# Mutating an antibody Fv against a bacterial BolA-like protein

The target was a bacterial BolA-like protein, with this sequence: MEFQPLVELIQSNIEDAKVQITDLTGTQNHLGLLVVSDVFSGKMLIAQHQIIMDILKEKLKEEIHAVQIKTLTHEQAKSQGINI

The binder was an antibody Fv, which started as: VH: QVQLVQSGAEVKKPGASVKVSCKASGYTFTGAFMNWMRQAPGQGLEWMGWIFIFNGHTTYADKFQGRVTFTLDTSISTAYMELSRLRSDDTAVYYCARTLDWFPSPEETEIWGQGTLVTVSS VL: DVVMTQSPLSLPVTLGQPASISCRSSQSLQAGIAWSFLHWYLQKPGQSPQLLIYEVSNRASGVPDRFSGSGSGTDFTLKISRVEAEDVGVYYCMQQVQIPYTFGQGTKLEIK

This is the structural model for those sequences.
């Protein structure tokens, strides 16, 4: 499975998103998703993750077996030394 | 508030199967992983696998592959673990634990059930 | 399998004194830039385990600030700045970098 289409899918739905995808198991269908965007500001974590889940809904029915999601604002990413 | 309540203790003979339930209350049963662990008497913790609640996909530790099955009944917010062909060394307390993702967040607490003792003896 | 080795396995501590628990993994617990797969749990007597520290150094909700975690790569430490009676139990480190996920052997903390 190619990760670039997933990056583009997320970015097409979230304008300022910076995305990194990690294959957590080597099977390419169990993914760690780091998404950095100010769309998450002021939201509870479950709401932030639901934004990503809604975007990936169709992929999760077929191609992706599981996702683990980490959401940060741009300020949070900077403060954690994450430069993507 | 959010709780995982497991079914009661069981005594089984070798060769039998056991099915432990884990009922979630206080939240919507979606977008999370249900993990299963066990702990033999006086021993440490052992991870058995997980089920991704959104789509029902399972991952099992190789040690249990072929003997364990995780299932969901989302209509009653309940997860199940069934372990077959029981042996005496399967005697343990079995735990379910729910996370929103693989890593707990600062805004949510990882939640464990109270444990279910399964004793396998002849 | 990733082997998680804790030391000490038994830790008697005087109330109000600091405590420190070491955890070493057989391989790096870092995955990509954003993922550090080391967590700490406490199992109090007669209770199920509860998460204390996730991703090396982040306290779970409701965990007092006397608990702190540190480390990187393969070497990690949990510290309790002032041990209280409620801290009695068995502490486990856990990795989620590779299936099967594995726990350390446990460190039993008790008041002497």

The site spanned a helical face and the neighbouring strands and loops. The heavy chain met helical residues including I46, H49, M53 and L60, along with H30 and the stretch from H65 to Q68. The light chain lay across the strands around L34 and K70, and both chains touched L24.

Binder residues carry H: or L: for the heavy or light chain, and target residues have no prefix. Numbering is sequential along each chain. All structures and binding effects described here were computed, and none was measured. Each mutant was built on, and compared with, the best design so far, called the template.

## H:W102G

H:W102G, in CDR-H3, increased predicted affinity. The tryptophan had rested against L24 and H30, whereas glycine only grazed Q68. Meanwhile, H:F29 in CDR-H1 gained contact with I46, H49 and Q50. Removing the bulky ring may have let the heavy chain settle against the helix. This mutant became the template.

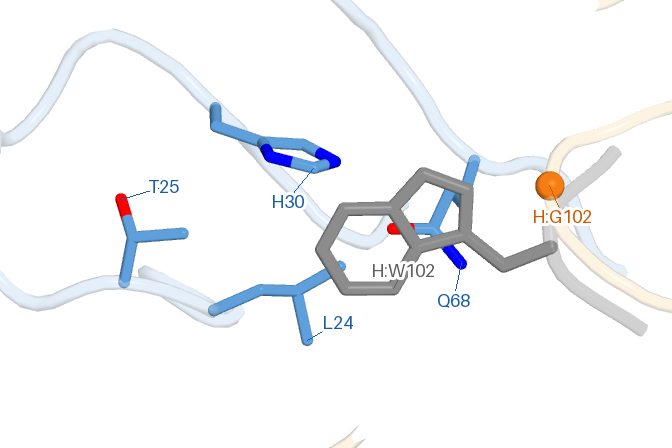
H:W102G near L24, T25, H30 and Q68, with the old side chain gray, the new one orange and target residues blue. Only one of the repeated predictions is pictured each time, with dashes for its possible hydrogen bonds; the text counts only contacts that most of the models share.

## H:E107L + L:W35N + L:F37I

Combining H:E107L in CDR-H3 with L:W35N + L:F37I in CDR-L1 decreased predicted affinity sharply. L:W35 had covered G32, L33, Q68, I69 and K70, while asparagine merely brushed K70 and Q80. The hydrogen bond from H:E107 to the L45 backbone and the contact of L:F37 with L24 also disappeared. Losing a broad ring from the strands was plausibly costly, though its share was not isolated.

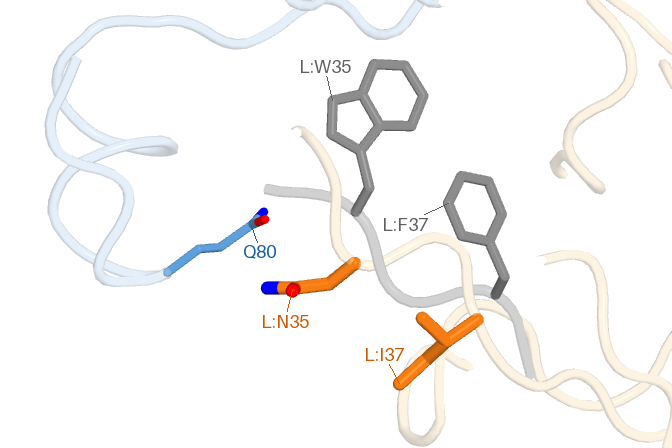
L:W35N and L:F37I with target Q80, the old binder laid onto the new pose.

## H:F33A + H:F52D + L:Q96S

Predicted affinity decreased greatly with H:F33A + H:F52D + L:Q96S, and the mutant could not be placed reliably. H:F33 in CDR-H1 had touched A66 and Q68, and H:F52 in CDR-H2 had met M53, L60 and A66. L:Q96 in CDR-L3 had no stable contact. Removing both rings and putting a charge beside a nonpolar patch probably undermined the interface.

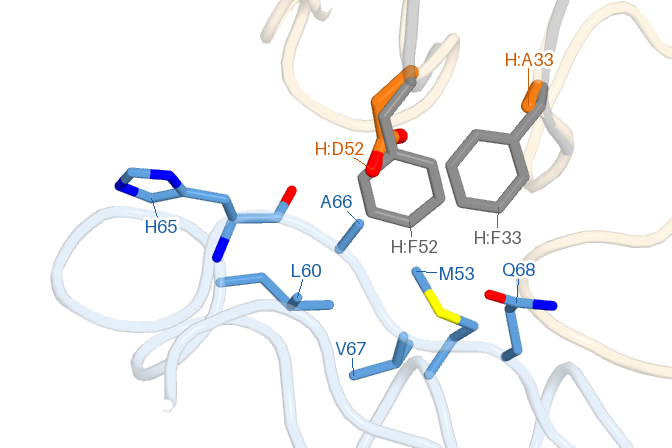
H:F52D and H:F33A near M53, L60, A66 and Q68, the mutant laid onto the template's pose.

## H:F29H + H:E107F + L:F37M

H:F29H + H:E107F + L:F37M decreased predicted affinity. H:F29 had reached I46, H49, Q50 and M53, but the more polar histidine kept only I46. H:F107 stayed against L45 without glutamate's hydrogen bond, and L:M37 lost hold of L24. Any of these losses could have contributed.

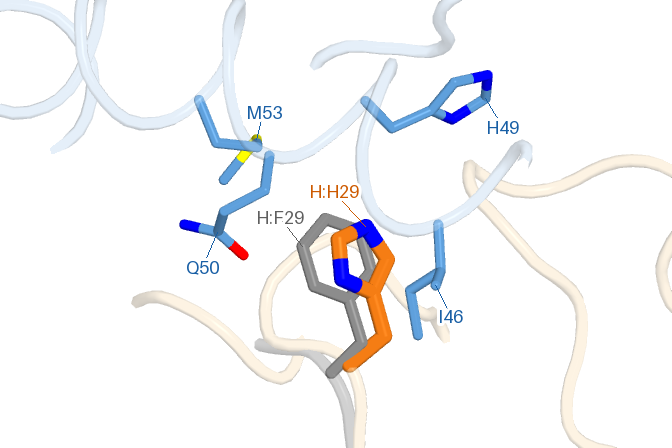
H:F29H beside I46, H49, Q50 and M53.

## H:F33Y

Adding a hydroxyl through H:F33Y decreased predicted affinity. Tyrosine kept A66 and formed a hydrogen bond to the V67 backbone, but left Q68, while H:F29 lost H49, Q50 and M53. Accommodating the new bond may have shifted CDR-H1 at a net cost.

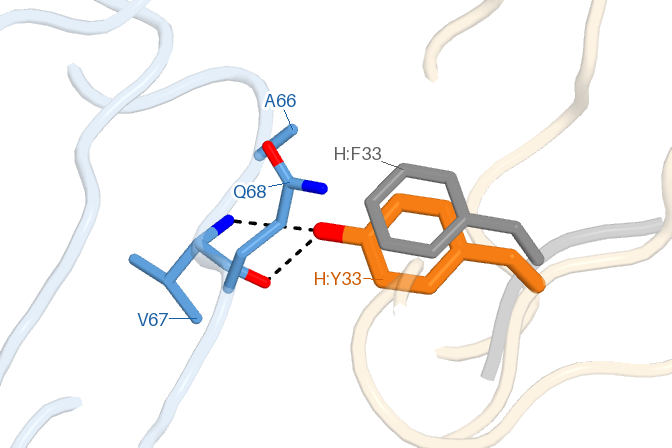
H:F33Y beside A66, V67 and Q68.

## H:F54Y + L:E55T

A large decrease in predicted affinity followed H:F54Y + L:E55T, with no dependable binding geometry. H:F54 in CDR-H2 had lain against M53, K57 and L60, and L:E55 in CDR-L2 had formed a salt bridge with K70. Threonine could not supply that charge, and the tyrosine hydroxyl may have suited the helical patch poorly.

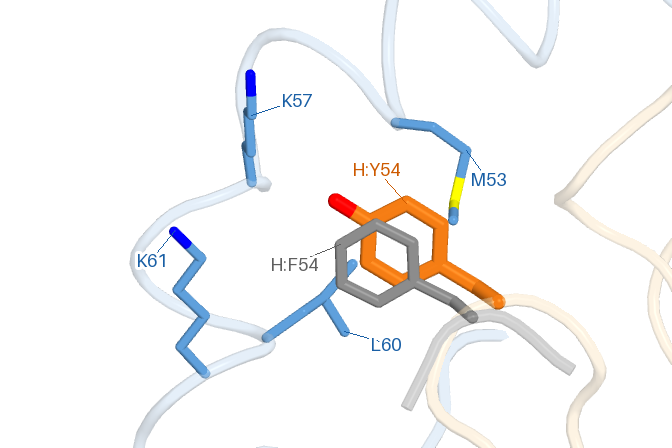
H:F54Y with M53, K57, L60 and K61.

## H:D101P + H:P104G + L:Q96T

The CDR-H3 mutations H:D101P + H:P104G, together with L:Q96T, decreased predicted affinity. Proline touched Q68 and I69 but gave up aspartate's hydrogen bond to H49. Position H:104 made no lasting contact in either form, and L:T96 only skimmed H30 and Q68. Elsewhere, H:F54 lost M53 and H:N55 lost its bond to the H65 backbone, suggesting a disturbance that extended into CDR-H2.

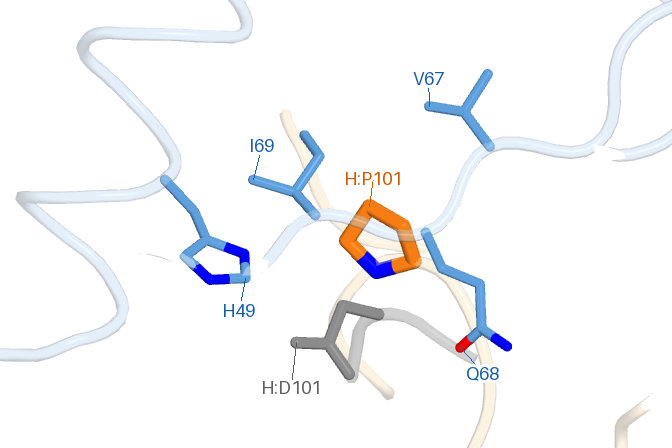
H:D101P among H49, V67, Q68 and I69.

## L:Q96T

On its own, L:Q96T also decreased predicted affinity. Neither side chain engaged the target consistently, so direct contacts did not explain the result. The effect may have been indirect: H:F29 lost M53, L:W35 lost Q68, and H:N55 lost its bond to the L60 backbone.

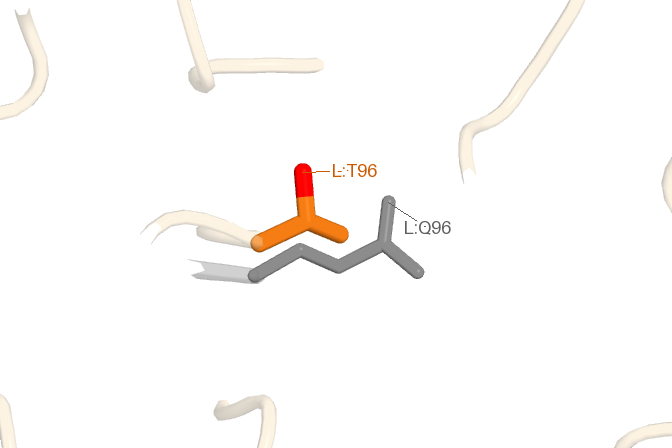
L:Q96T, with no target residue close enough to be drawn.

## H:F54W

Predicted affinity decreased when H:F54W enlarged this CDR-H2 ring. Tryptophan retained M53, K57 and L60, but H:F29 came away from I46, H49 and Q50. The larger ring found no new partner and may have changed how the heavy chain sat along the helix.

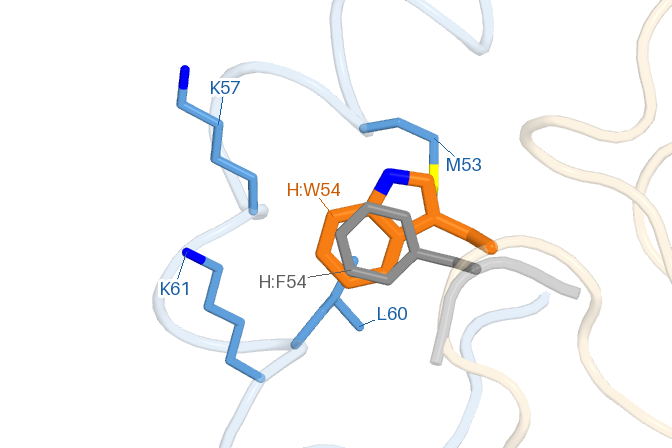
H:F54W beside M53, K57, L60 and K61.

## H:F29V + H:F54G + H:H57L

H:F29V + H:F54G + H:H57L decreased predicted affinity steeply and left the complex without a trustworthy model. The two phenylalanines had covered the helical face from I46 to L60, and H:H57 in CDR-H2 had leaned on H65. Stripping side-chain surface from both ends of that face probably left too little to anchor the heavy chain.

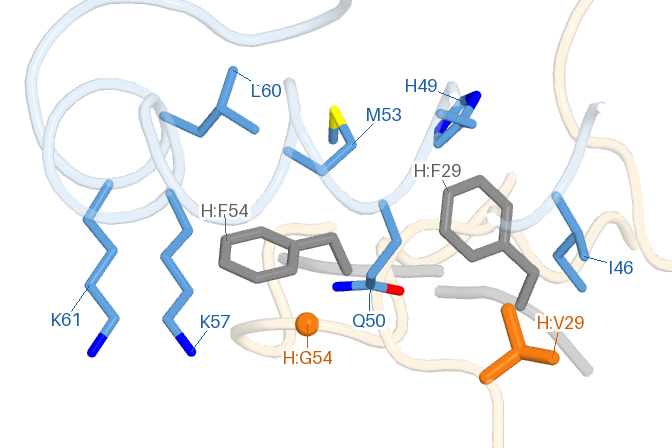
H:F29V and H:F54G with target residues including I46, Q50, M53 and L60.

## H:F52I + L:A31G + L:A34T

With H:F52I and the CDR-L1 pair L:A31G + L:A34T, predicted affinity decreased greatly, and no convincing pose emerged. L:A34 had touched L34 and bonded to K70 through its own backbone, while L:A31 had no regular partner. Branched isoleucine may have fitted M53, L60 and A66 less well than the flat ring, but the light-chain mutations could also have mattered.

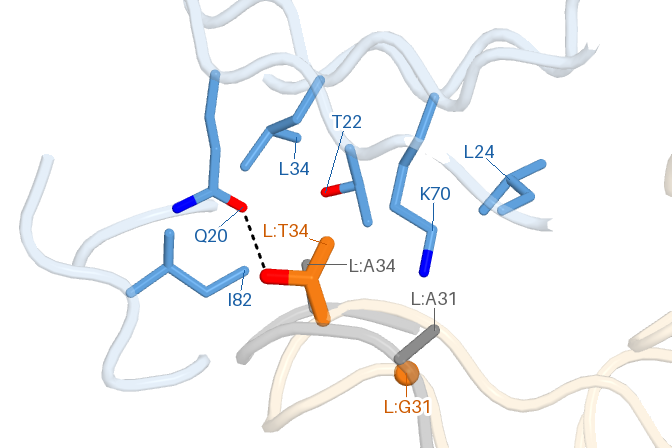
L:A34T and L:A31G near target T22, L24, L34 and K70.

## L:A34L + L:E55Y + L:V97I

L:A34L + L:E55Y + L:V97I, one mutation in each light-chain CDR, produced a large decrease in predicted affinity. The mutant's placement was uncertain. In the template, L:A34 and L:E55 both engaged K70, while L:V97 only just reached L24. As with L:E55T, the charge that paired with K70 was removed, a plausible but unisolated cause.

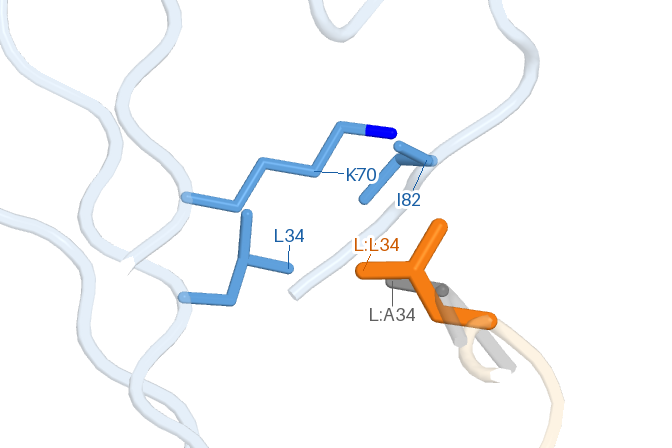
L:A34L with target L34, K70 and I82.

## H:W50S

H:W50S, in CDR-H2, decreased predicted affinity. Tryptophan had rested on H30, whereas serine made no persistent contact, and H:F29 lost H49, Q50 and M53. A large ring here seemed to help brace the heavy chain.

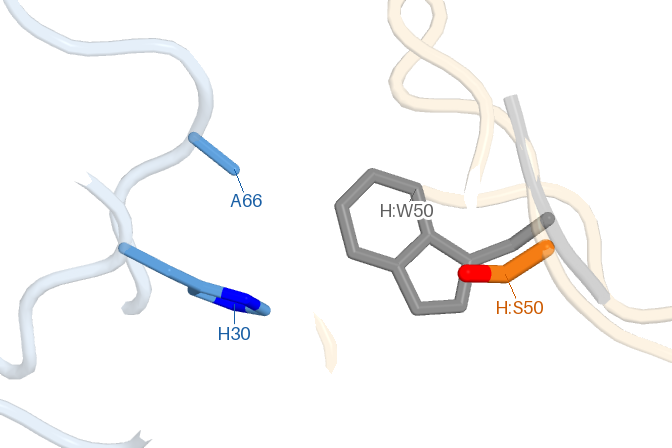
H:W50S near target H30 and A66.

## H:F52L

The single mutation H:F52L was enough to decrease predicted affinity sharply. Phenylalanine had bridged M53, L60 and A66, and with leucine the Fv could not be positioned reliably. Since leucine is also hydrophobic, the ring's size and flat shape probably mattered, consistent with the mutants carrying aspartate or isoleucine here.

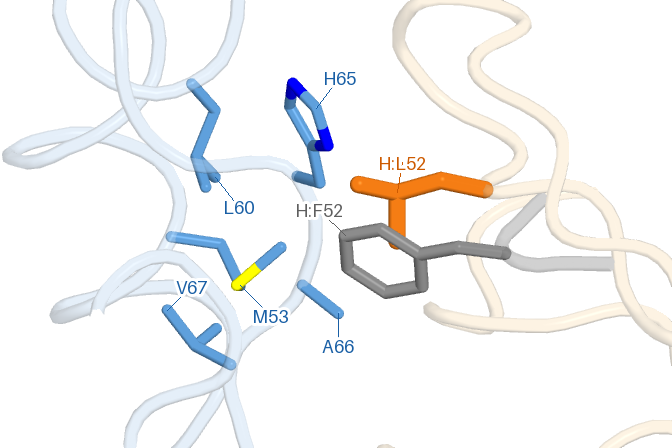
H:F52L with M53, L60, H65, A66 and V67.

## H:G102Y

Returning a ring to this CDR-H3 position with H:G102Y decreased predicted affinity. Tyrosine reached K70, where glycine had only grazed Q68, but H:F29 lost H49, Q50 and M53. Both tryptophan and tyrosine had now trailed glycine, suggesting that compactness or backbone freedom was worth more here than direct contact.

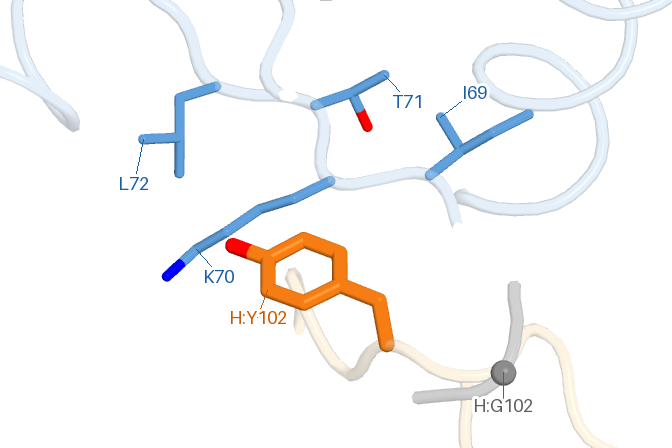
H:G102Y near I69, K70, T71 and L72, the old binder laid onto the new pose.

## H:F29Y + H:D101V

H:F29Y + H:D101V increased predicted affinity. Valine gave up aspartate's hydrogen bond to H49, stayed against I69 and formed a backbone-to-backbone hydrogen bond with it. H:Y29 kept only I46, while H:F33 lost Q68, H:F52 lost M53 and H:L100 lost L45. Valine is nonpolar and favors extended backbones, so pairing with the target strand may have outweighed these losses, though neither mutation was tested alone. Both joined H:W102G in the template.

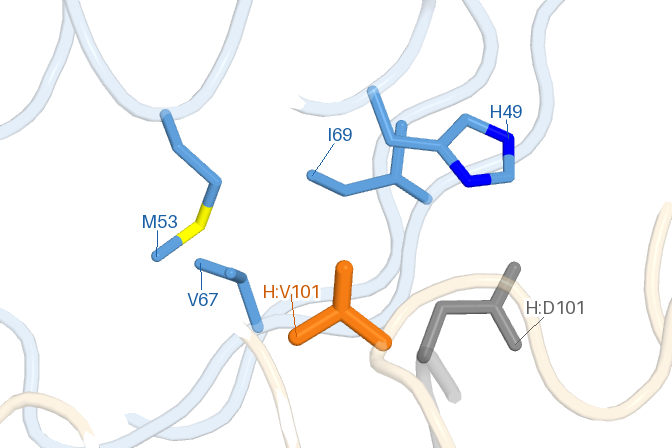
H:D101V among H49, M53, V67 and I69.

## L:A31K + L:A34V + L:I99Y

Predicted affinity increased with L:A31K + L:A34V in CDR-L1 and L:I99Y in CDR-L3. L:A31 had only brushed T22 and L24, whereas lysine lay against L24 and hydrogen-bonded to its backbone. L:Y99 turned glancing contacts into packing against T25 and a hydrogen bond to H30. L:V34 lost alanine's backbone bond to K70 but nestled among L34, K70 and I82.

Elsewhere, H:Y29 bonded to Q50, H:F33 regained Q68 and L:W35 reached T22. The larger side chains probably filled out a loosely engaged edge of the site, although their separate contributions were unknown. All three entered the template.

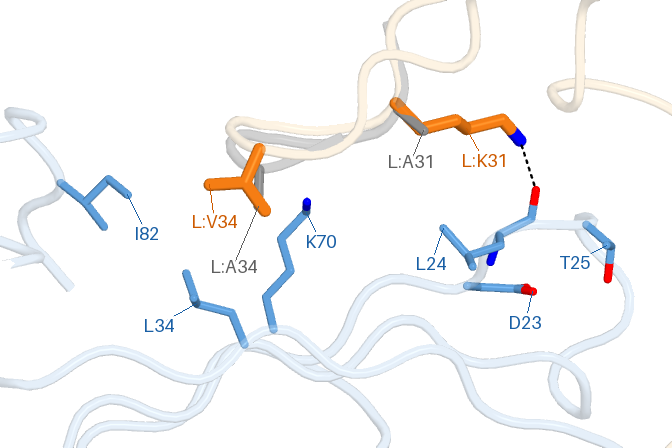
L:A34V and L:A31K near target L24, T25, L34, K70 and I82.

## H:W50F + H:N55F

The CDR-H2 pair H:W50F + H:N55F decreased predicted affinity. H:F50 kept H30 and added A66. H:F55 touched K57, L60 and K61 but could not make asparagine's hydrogen bonds to the L60 and H65 backbones. In the light chain, L:V34 gained a backbone bond to K70 while L:K31 lost its bond to L24. The added nonpolar contact apparently did not repay the lost polar pairing.

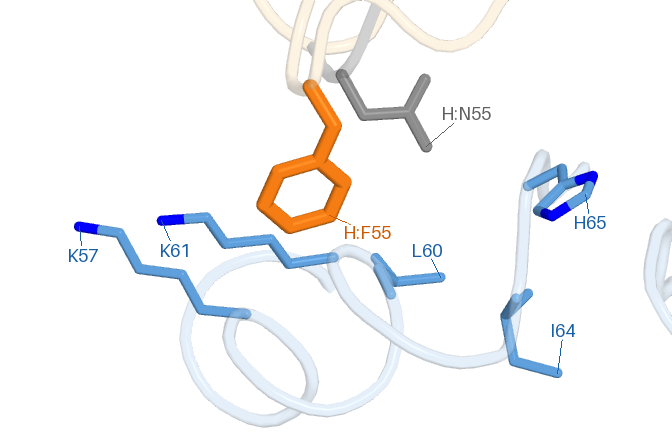
H:N55F beside K57, L60, K61, I64 and H65.

## The final design

The best design carried H:F29Y + H:D101V + H:W102G + L:A31K + L:A34V + L:I99Y. Its predicted affinity was greatly increased over the start, and its interface was modelled with confidence.

Its sequence was: VH: QVQLVQSGAEVKKPGASVKVSCKASGYTYTGAFMNWMRQAPGQGLEWMGWIFIFNGHTTYADKFQGRVTFTLDTSISTAYMELSRLRSDDTAVYYCARTLVGFPSPEETEIWGQGTLVTVSS VL: DVVMTQSPLSLPVTLGQPASISCRSSQSLQKGIVWSFLHWYLQKPGQSPQLLIYEVSNRASGVPDRFSGSGSGTDFTLKISRVEAEDVGVYYCMQQVQYPYTFGQGTKLEIK

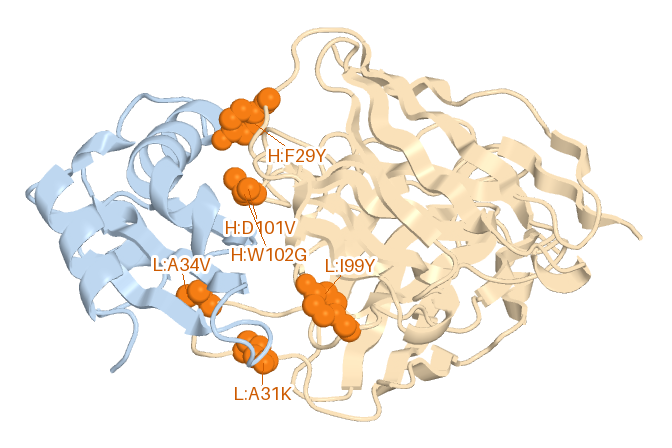
The whole final complex, with the target pale blue, the binder pale orange and side chains that differ from the start as orange spheres.

## What the target wants from a binder

The predictions favored phenylalanines over the largely nonpolar surface around M53, L60 and A66. H:F52 had the strongest evidence, since even leucine caused a large loss. H:F33 did better than tyrosine, and H:F54 better than tryptophan. Beside them, the best design kept a large ring at H:50 against H30 and asparagine at H:55 to bond with the target backbone.

In CDR-H3, the predictions favored glycine over a bulky aromatic at H:102. They also favored valine at H:101, paired with the I69 backbone, in combination with tyrosine at H:29 against I46 and Q50.

In the light chain, the favored arrangement kept L:W35 across the strands, L:F37 on L24 and the negative charge of L:E55 at K70. It added hydrogen-bonding side chains at L:K31 and L:Y99 and a compact hydrophobic one at L:V34. Support for all of these came from combined mutations.

The changes to avoid, by these predictions, were removing the central rings, giving up the K70 salt bridge, trading the bonds of H:N55 for bulk, and putting threonine at L:96. A new local contact was a poor guide by itself, because several mutants gained one while loosening the interface elsewhere.